The surface covered by this nanobody was largely helical: a stretch of small and hydrophobic side chains, flanked by tyrosines and charged residues, that led into a loop bearing a methionine. It belonged to a histidine kinase from Thermoclostridium stercorarium, and the sequence used may represent a single domain.

Target: MSSQSRLIQQKQSEQAYKRLMTSLSHDVKTPLASLVGYLEAVESKMVTGAEKEEYIRVAMEKAHHLKDFVTALFEWVKLDAGEQYFSF

Starting nanobody: QVQLVESGGGVVQAGGSLRLSCAASGSNVSILIMAWYRQAPGNVRRLVAAILTETGKTNYEDSVRGRFTISRDNAENTVSLQMNSLKPEDTAIYYCNVKAFDLTTLRVEDSWGQGTQVTVSS

All structures and outcomes here were predicted computationally, and none was tested in the laboratory. Residues are numbered sequentially along each chain, without an antibody scheme. Each variant was made from, and compared with, the best design up to that point, called the parent.

At the start, the binder's CDR1 lay over target Val36, Gly37, Glu40 and Met46. CDR2 spanned target residues from Ser34 to Tyr55, and CDR3 covered target Lys29, Leu32, Ala33 and Val36.

## Variant 1: position 101

Changing binder phenylalanine 101 to histidine made predicted binding far weaker. The phenyl ring had rested against target Leu32, Ala33 and Val36, and with histidine the model could not place the binder reliably. A smaller, polar ring probably suited this hydrophobic patch poorly. The starting design remained the parent.

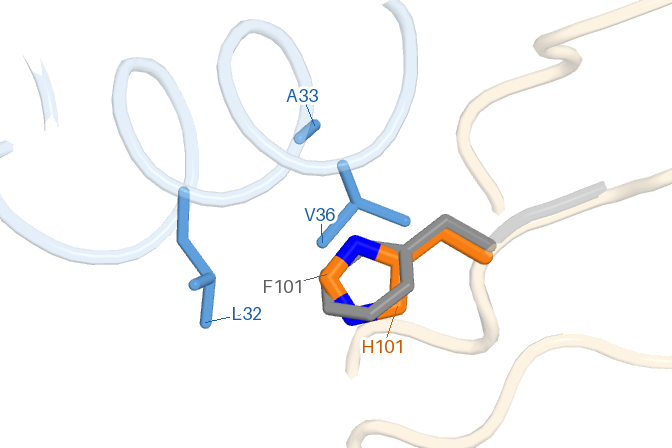
Binder phenylalanine 101 (old side chain, gray) to histidine (new, orange), with target Leu32, Ala33 and Val36 in blue. These views use one predicted model apiece and draw its polar contacts as dashes; the text goes by what most predictions agree on, which may be fewer bonds.

## Variant 2: position 59

With binder asparagine 59 changed to arginine, predicted binding was stronger. Asparagine had touched only target Met46. Arginine kept that contact, lay against Lys45 and formed a hydrogen bond to the backbone of Ser44. Its length probably let it run along the target loop while offering a donor to a backbone carbonyl. This variant became the parent.

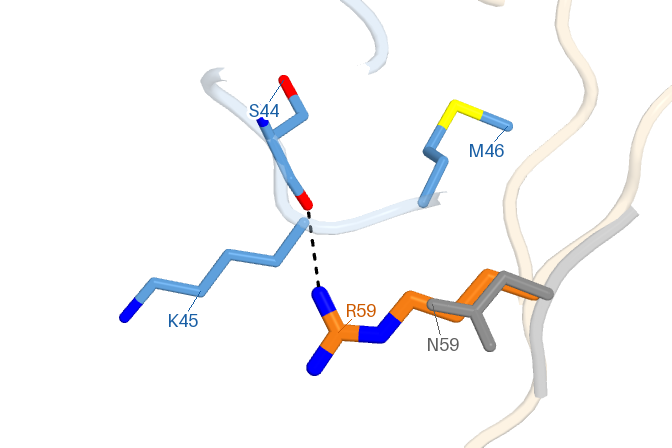
Binder asparagine 59 to arginine, beside target Ser44, Lys45 and Met46.

## Variant 3: positions 54, 59 and 103

This binder combined glutamate 54 to glutamine, arginine 59 to histidine and leucine 103 to glycine, and by the model it was less likely to bind. Gln54 still hydrogen-bonded to target Ser34. His59 bonded to the backbone of target Lys45 instead of Ser44, and Gly103 offered target Lys29 a backbone hydrogen bond in place of leucine's packing. The shorter side chains may have buried less surface, though no substitution was isolated. None was kept.

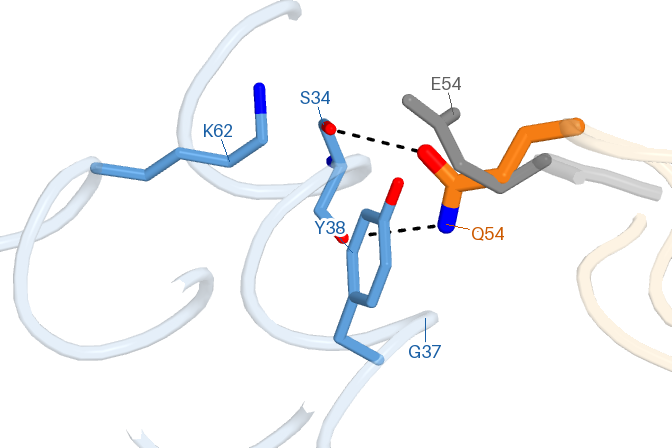
Binder glutamate 54 to glutamine, near target Ser34 and Tyr38.

## Variant 4: position 102

Substituting binder aspartate 102 to asparagine left predicted binding essentially unchanged. Neither side chain made a lasting contact with the target, which probably explains why removing the charge mattered so little. The parent kept its aspartate.

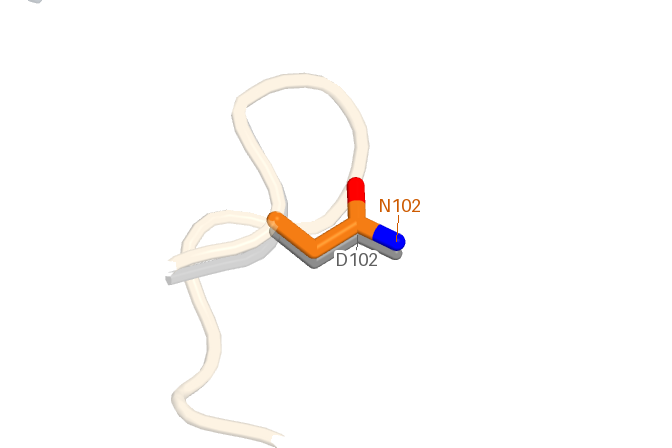
Binder aspartate 102 to asparagine, with no target residue near enough to show.

## Variant 5: position 32

Predicted binding weakened on changing binder leucine 32 to histidine. Leucine had lain against target Val36, Gly37 and Glu40. Histidine left Glu40 and hydrogen-bonded to the backbone of target Ala33. Binder Lys99 picked up target Glu40, but Ile33 lost target Met46, Thr55 lost target Tyr38, and Glu54 lost its bond to target Ser34. The new hydrogen bond apparently came at the cost of the neighboring fit, and leucine stayed.

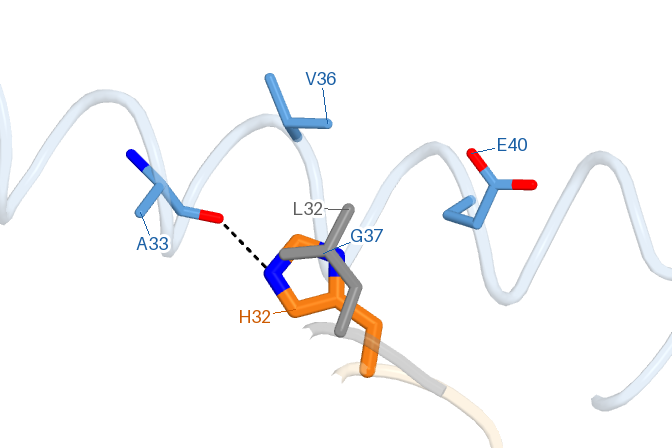
Binder leucine 32 to histidine, over target Ala33, Val36, Gly37 and Glu40.

## Variant 6: positions 32 and 101

Pairing leucine 32 to glycine with phenylalanine 101 to leucine made the nanobody much less likely to bind, by the model. The original side chains had together covered the target helix from Leu32 to Glu40, and without them no dependable arrangement emerged. Removing so much hydrophobic bulk was a plausible cause. The parent stood.

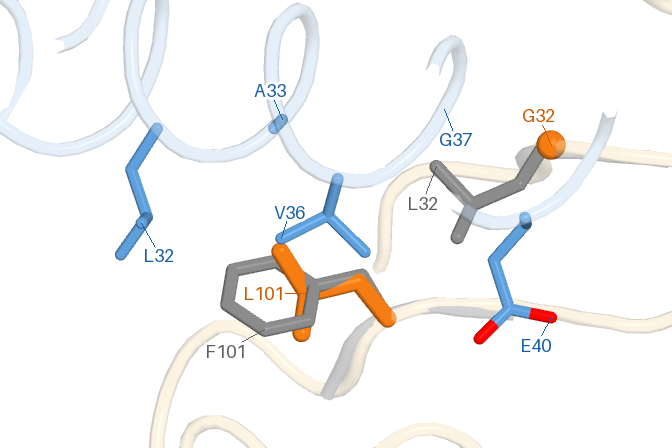
Binder phenylalanine 101 to leucine and leucine 32 to glycine, along target Leu32, Ala33, Val36, Gly37 and Glu40.

## Variant 7: position 106

Taking binder leucine 106 to tyrosine made no real difference to predicted binding. Leucine had only grazed target Leu32, whereas the larger ring settled against it. The added contact brought no evident benefit, and the substitution was not carried forward.

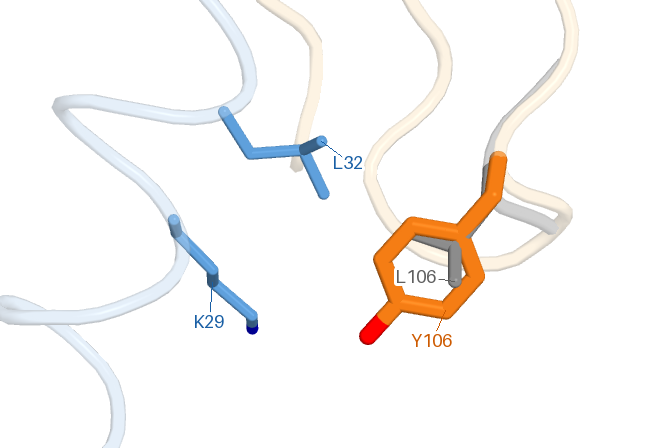
Binder leucine 106 to tyrosine, near target Lys29 and Leu32.

## Variant 8: positions 58, 99 and 106

The binder substitutions threonine 58 to isoleucine, lysine 99 to aspartate and leucine 106 to isoleucine gave far weaker predicted binding. The old contacts had all been light: Thr58 with target Met46, Lys99 with target Glu40 and Ser44, and Leu106 with target Leu32. Yet the model found no convincing placement for the variant. Aspartate near Glu40 may have introduced charge repulsion, although its effect could not be separated from the others. All were dropped.

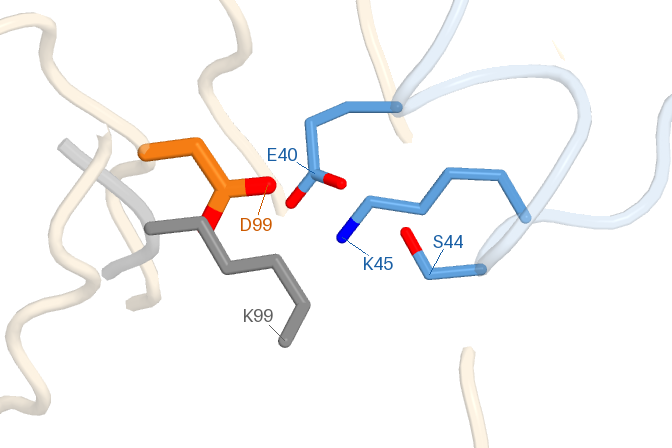
Binder lysine 99 to aspartate, near target Glu40, Ser44 and Lys45.

## Variant 9: positions 33, 54 and 106

Next came isoleucine 33 to valine, glutamate 54 to valine and leucine 106 to valine in the binder, and predicted binding fell sharply. In the parent, Ile33 had met target Glu40 and Met46, while Glu54 had bonded to target Ser34 and leaned on Tyr38. Valine is shorter and has no side-chain hydrogen-bonding group, so it may have sustained neither role, but the complex was too uncertain to show new contacts. The parent was retained.

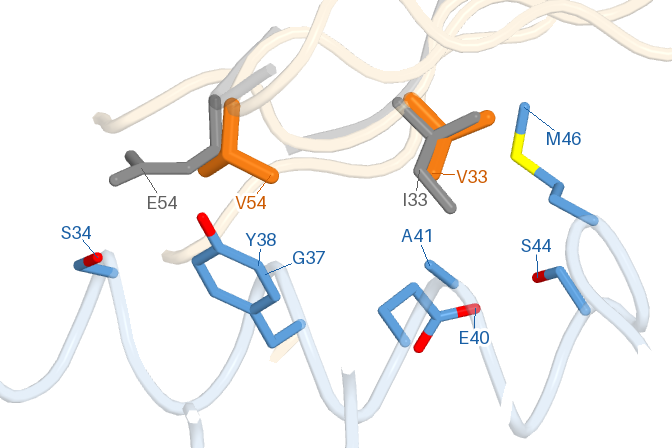
Binder glutamate 54 to valine and isoleucine 33 to valine, with target Ser34, Tyr38, Glu40 and Met46.

## Variant 10: positions 52 and 57

Changing binder leucine 52 to isoleucine and lysine 57 to threonine strengthened predicted binding. Ile52 kept leucine's contacts with target Ala41, Met46 and Tyr55. Thr57 gave up lysine's salt bridge to target Glu51 and its contact with Val47, and hydrogen-bonded to target Tyr55 instead.

Nearby, binder Ile33, Leu47 and Thr55 gained contacts with target Ala41, Met46 and Tyr55 respectively, while Arg59 no longer lay against target Lys45. A closer overall fit may have outweighed the lost salt bridge. Both substitutions passed into the new parent.

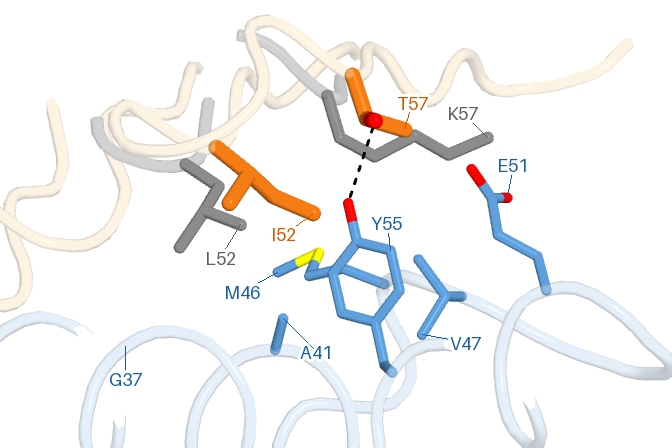
Binder leucine 52 to isoleucine and lysine 57 to threonine, among target Ala41, Met46, Val47, Glu51 and Tyr55.

## Variant 11: position 54

By the model, glutamate 54 to leucine made the nanobody less likely to bind. Leucine touched target Ser34, Gly37 and Tyr38, but could not reproduce glutamate's hydrogen bond to Ser34. That suggested a polar partner for the serine was worth more than extra hydrophobic contact. Glutamate stayed.

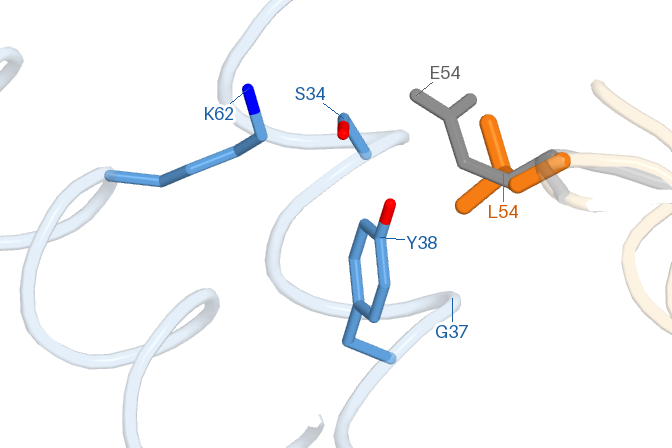
Binder glutamate 54 to leucine, beside target Ser34, Gly37 and Tyr38.

## Variant 12: positions 30, 99 and 106

With serine 30 to threonine, lysine 99 to leucine and leucine 106 to isoleucine in the binder, predicted binding was much weaker. Lys99 had rested against target Glu40, while Ser30 and Leu106 had only brushed target Ala33 and Leu32. The variant had no well-defined position on the target. Losing the positive charge near Glu40 would fit both this result and variant 8, but both also carried Ile106, so the cause remained open. The parent was unchanged.

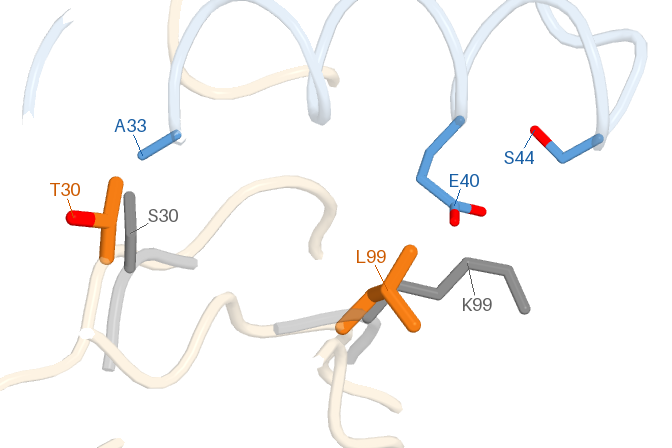
Binder lysine 99 to leucine and serine 30 to threonine, with target Ala33, Glu40 and Ser44.

## Variant 13: positions 32, 101 and 103

A binder carrying leucine 32 to isoleucine, phenylalanine 101 to leucine and leucine 103 to tyrosine was far less likely to bind, by the model. Ile32 preserved the old contacts, Tyr103 reached target Leu32 as well as Lys29, and binder Asn28 gained a hydrogen bond to that lysine. However, Leu101 missed target Ala33, and binder Ile33, Leu47 and Arg59 lost interactions with target Ala41, Met46 and Lys45 respectively. Removing the phenyl ring may have contributed, as in variant 1. These substitutions were discarded.

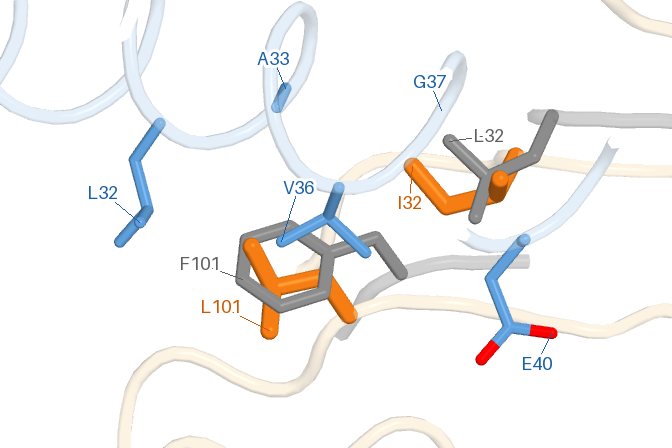
Binder leucine 32 to isoleucine and phenylalanine 101 to leucine, over target Leu32, Ala33, Val36, Gly37 and Glu40.

## Variant 14: positions 33, 54 and 99

Together, binder isoleucine 33 to asparagine, glutamate 54 to tryptophan and lysine 99 to tyrosine greatly weakened predicted binding. The model could not settle on a complex. The variant had removed a hydrophobic partner of target Ala41 and Met46, the glutamate bonded to Ser34, and a positive charge beside Glu40. Any of these losses, or crowding by the new rings, could have mattered. The parent carried on.

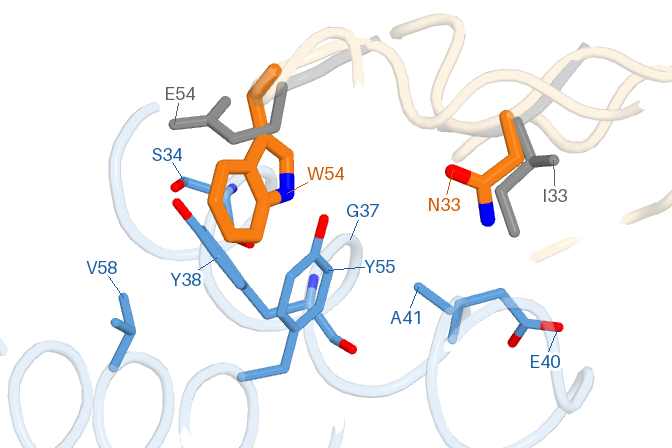
Binder glutamate 54 to tryptophan and isoleucine 33 to asparagine, overlaid on the parent's pose near target Ser34, Tyr38, Glu40 and Ala41.

## Variant 15: position 59

Changing binder arginine 59 to tyrosine gave weaker predicted binding. In this parent, arginine had hydrogen-bonded to the backbone of target Lys45. Tyrosine kept the contact with target Met46 but lacked that bond, and binder Leu32 and Lys99 both lost touch with target Glu40. The rigid ring probably could not aim a donor at the loop as arginine had. Arginine was retained.

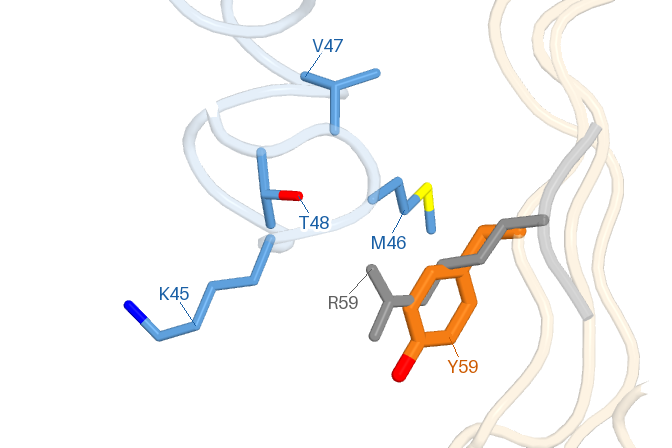
Binder arginine 59 to tyrosine, beside target Lys45, Met46 and Val47.

## Variant 16: positions 30, 52 and 57

Serine 30 to glutamate, isoleucine 52 to phenylalanine and threonine 57 to lysine made the nanobody more likely to bind, by the model. Glu30 made fuller contact with target Ala33. Phe52 kept target Ala41, Met46 and Tyr55 and extended to Gly37 and Tyr38, plausibly filling the space that glycine leaves on a helix. Lys57 recovered target Val47 and the salt bridge to Glu51.

Binder Arg59 again met target Lys45 and the Ser44 backbone, although binder Leu32 lost target Val36 and Glu40, and Ile33 lost target Ala41. No substitution could be credited alone, and all were kept.

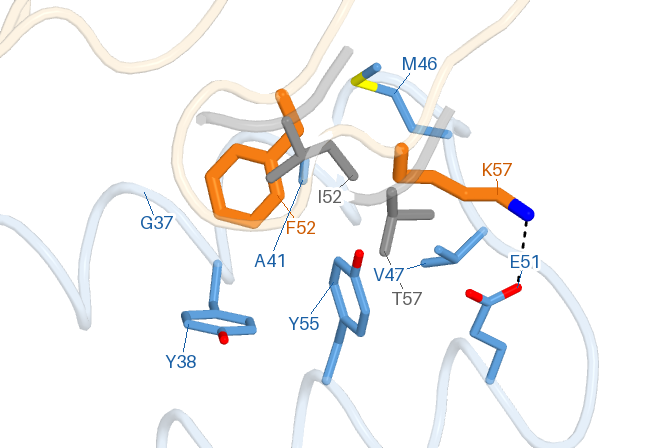
Binder isoleucine 52 to phenylalanine and threonine 57 to lysine, among target Gly37, Tyr38, Met46, Glu51 and Tyr55.

## The resulting design

Variant 16 was the best overall: QVQLVESGGGVVQAGGSLRLSCAASGSNVEILIMAWYRQAPGNVRRLVAAIFTETGKTRYEDSVRGRFTISRDNAENTVSLQMNSLKPEDTAIYYCNVKAFDLTTLRVEDSWGQGTQVTVSS

It differed from the start by serine 30 to glutamate, leucine 52 to phenylalanine and asparagine 59 to arginine. Its predicted binding was far stronger than the starting nanobody's, with moderate confidence in the modelled interface.

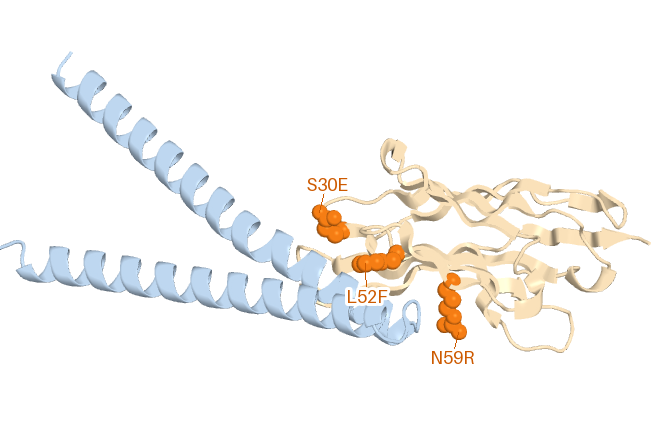
The final complex, with the target pale blue, the binder pale orange and side chains that differ from the start as orange spheres.

## What the predictions favored

The predictions favored hydrophobic cover of the target helix and loop. Binder Phe101 served the patch of target Leu32, Ala33 and Val36, and every variant lacking it fared far worse. A hydrophobic residue at binder position 52, phenylalanine in the best design, joined Ile33 around target Met46. At binder position 32, leucine was preferred to histidine.

Around that core, the model favored long polar side chains: binder Arg59 reaching the target backbone at Ser44 or Lys45, and Glu54 bonding to target Ser34. Binder position 57 accommodated either lysine, paired with target Glu51, or threonine, bonded to target Tyr55. The single substitutions at binder positions 102 and 106 made little difference.

The predictions argued against histidine at binder positions 32 and 101, and against trading the hydrogen bonds at 54 and 59 for packing alone. Replacing binder Ile33 or Lys99 also looked risky, though that evidence came only from combined substitutions.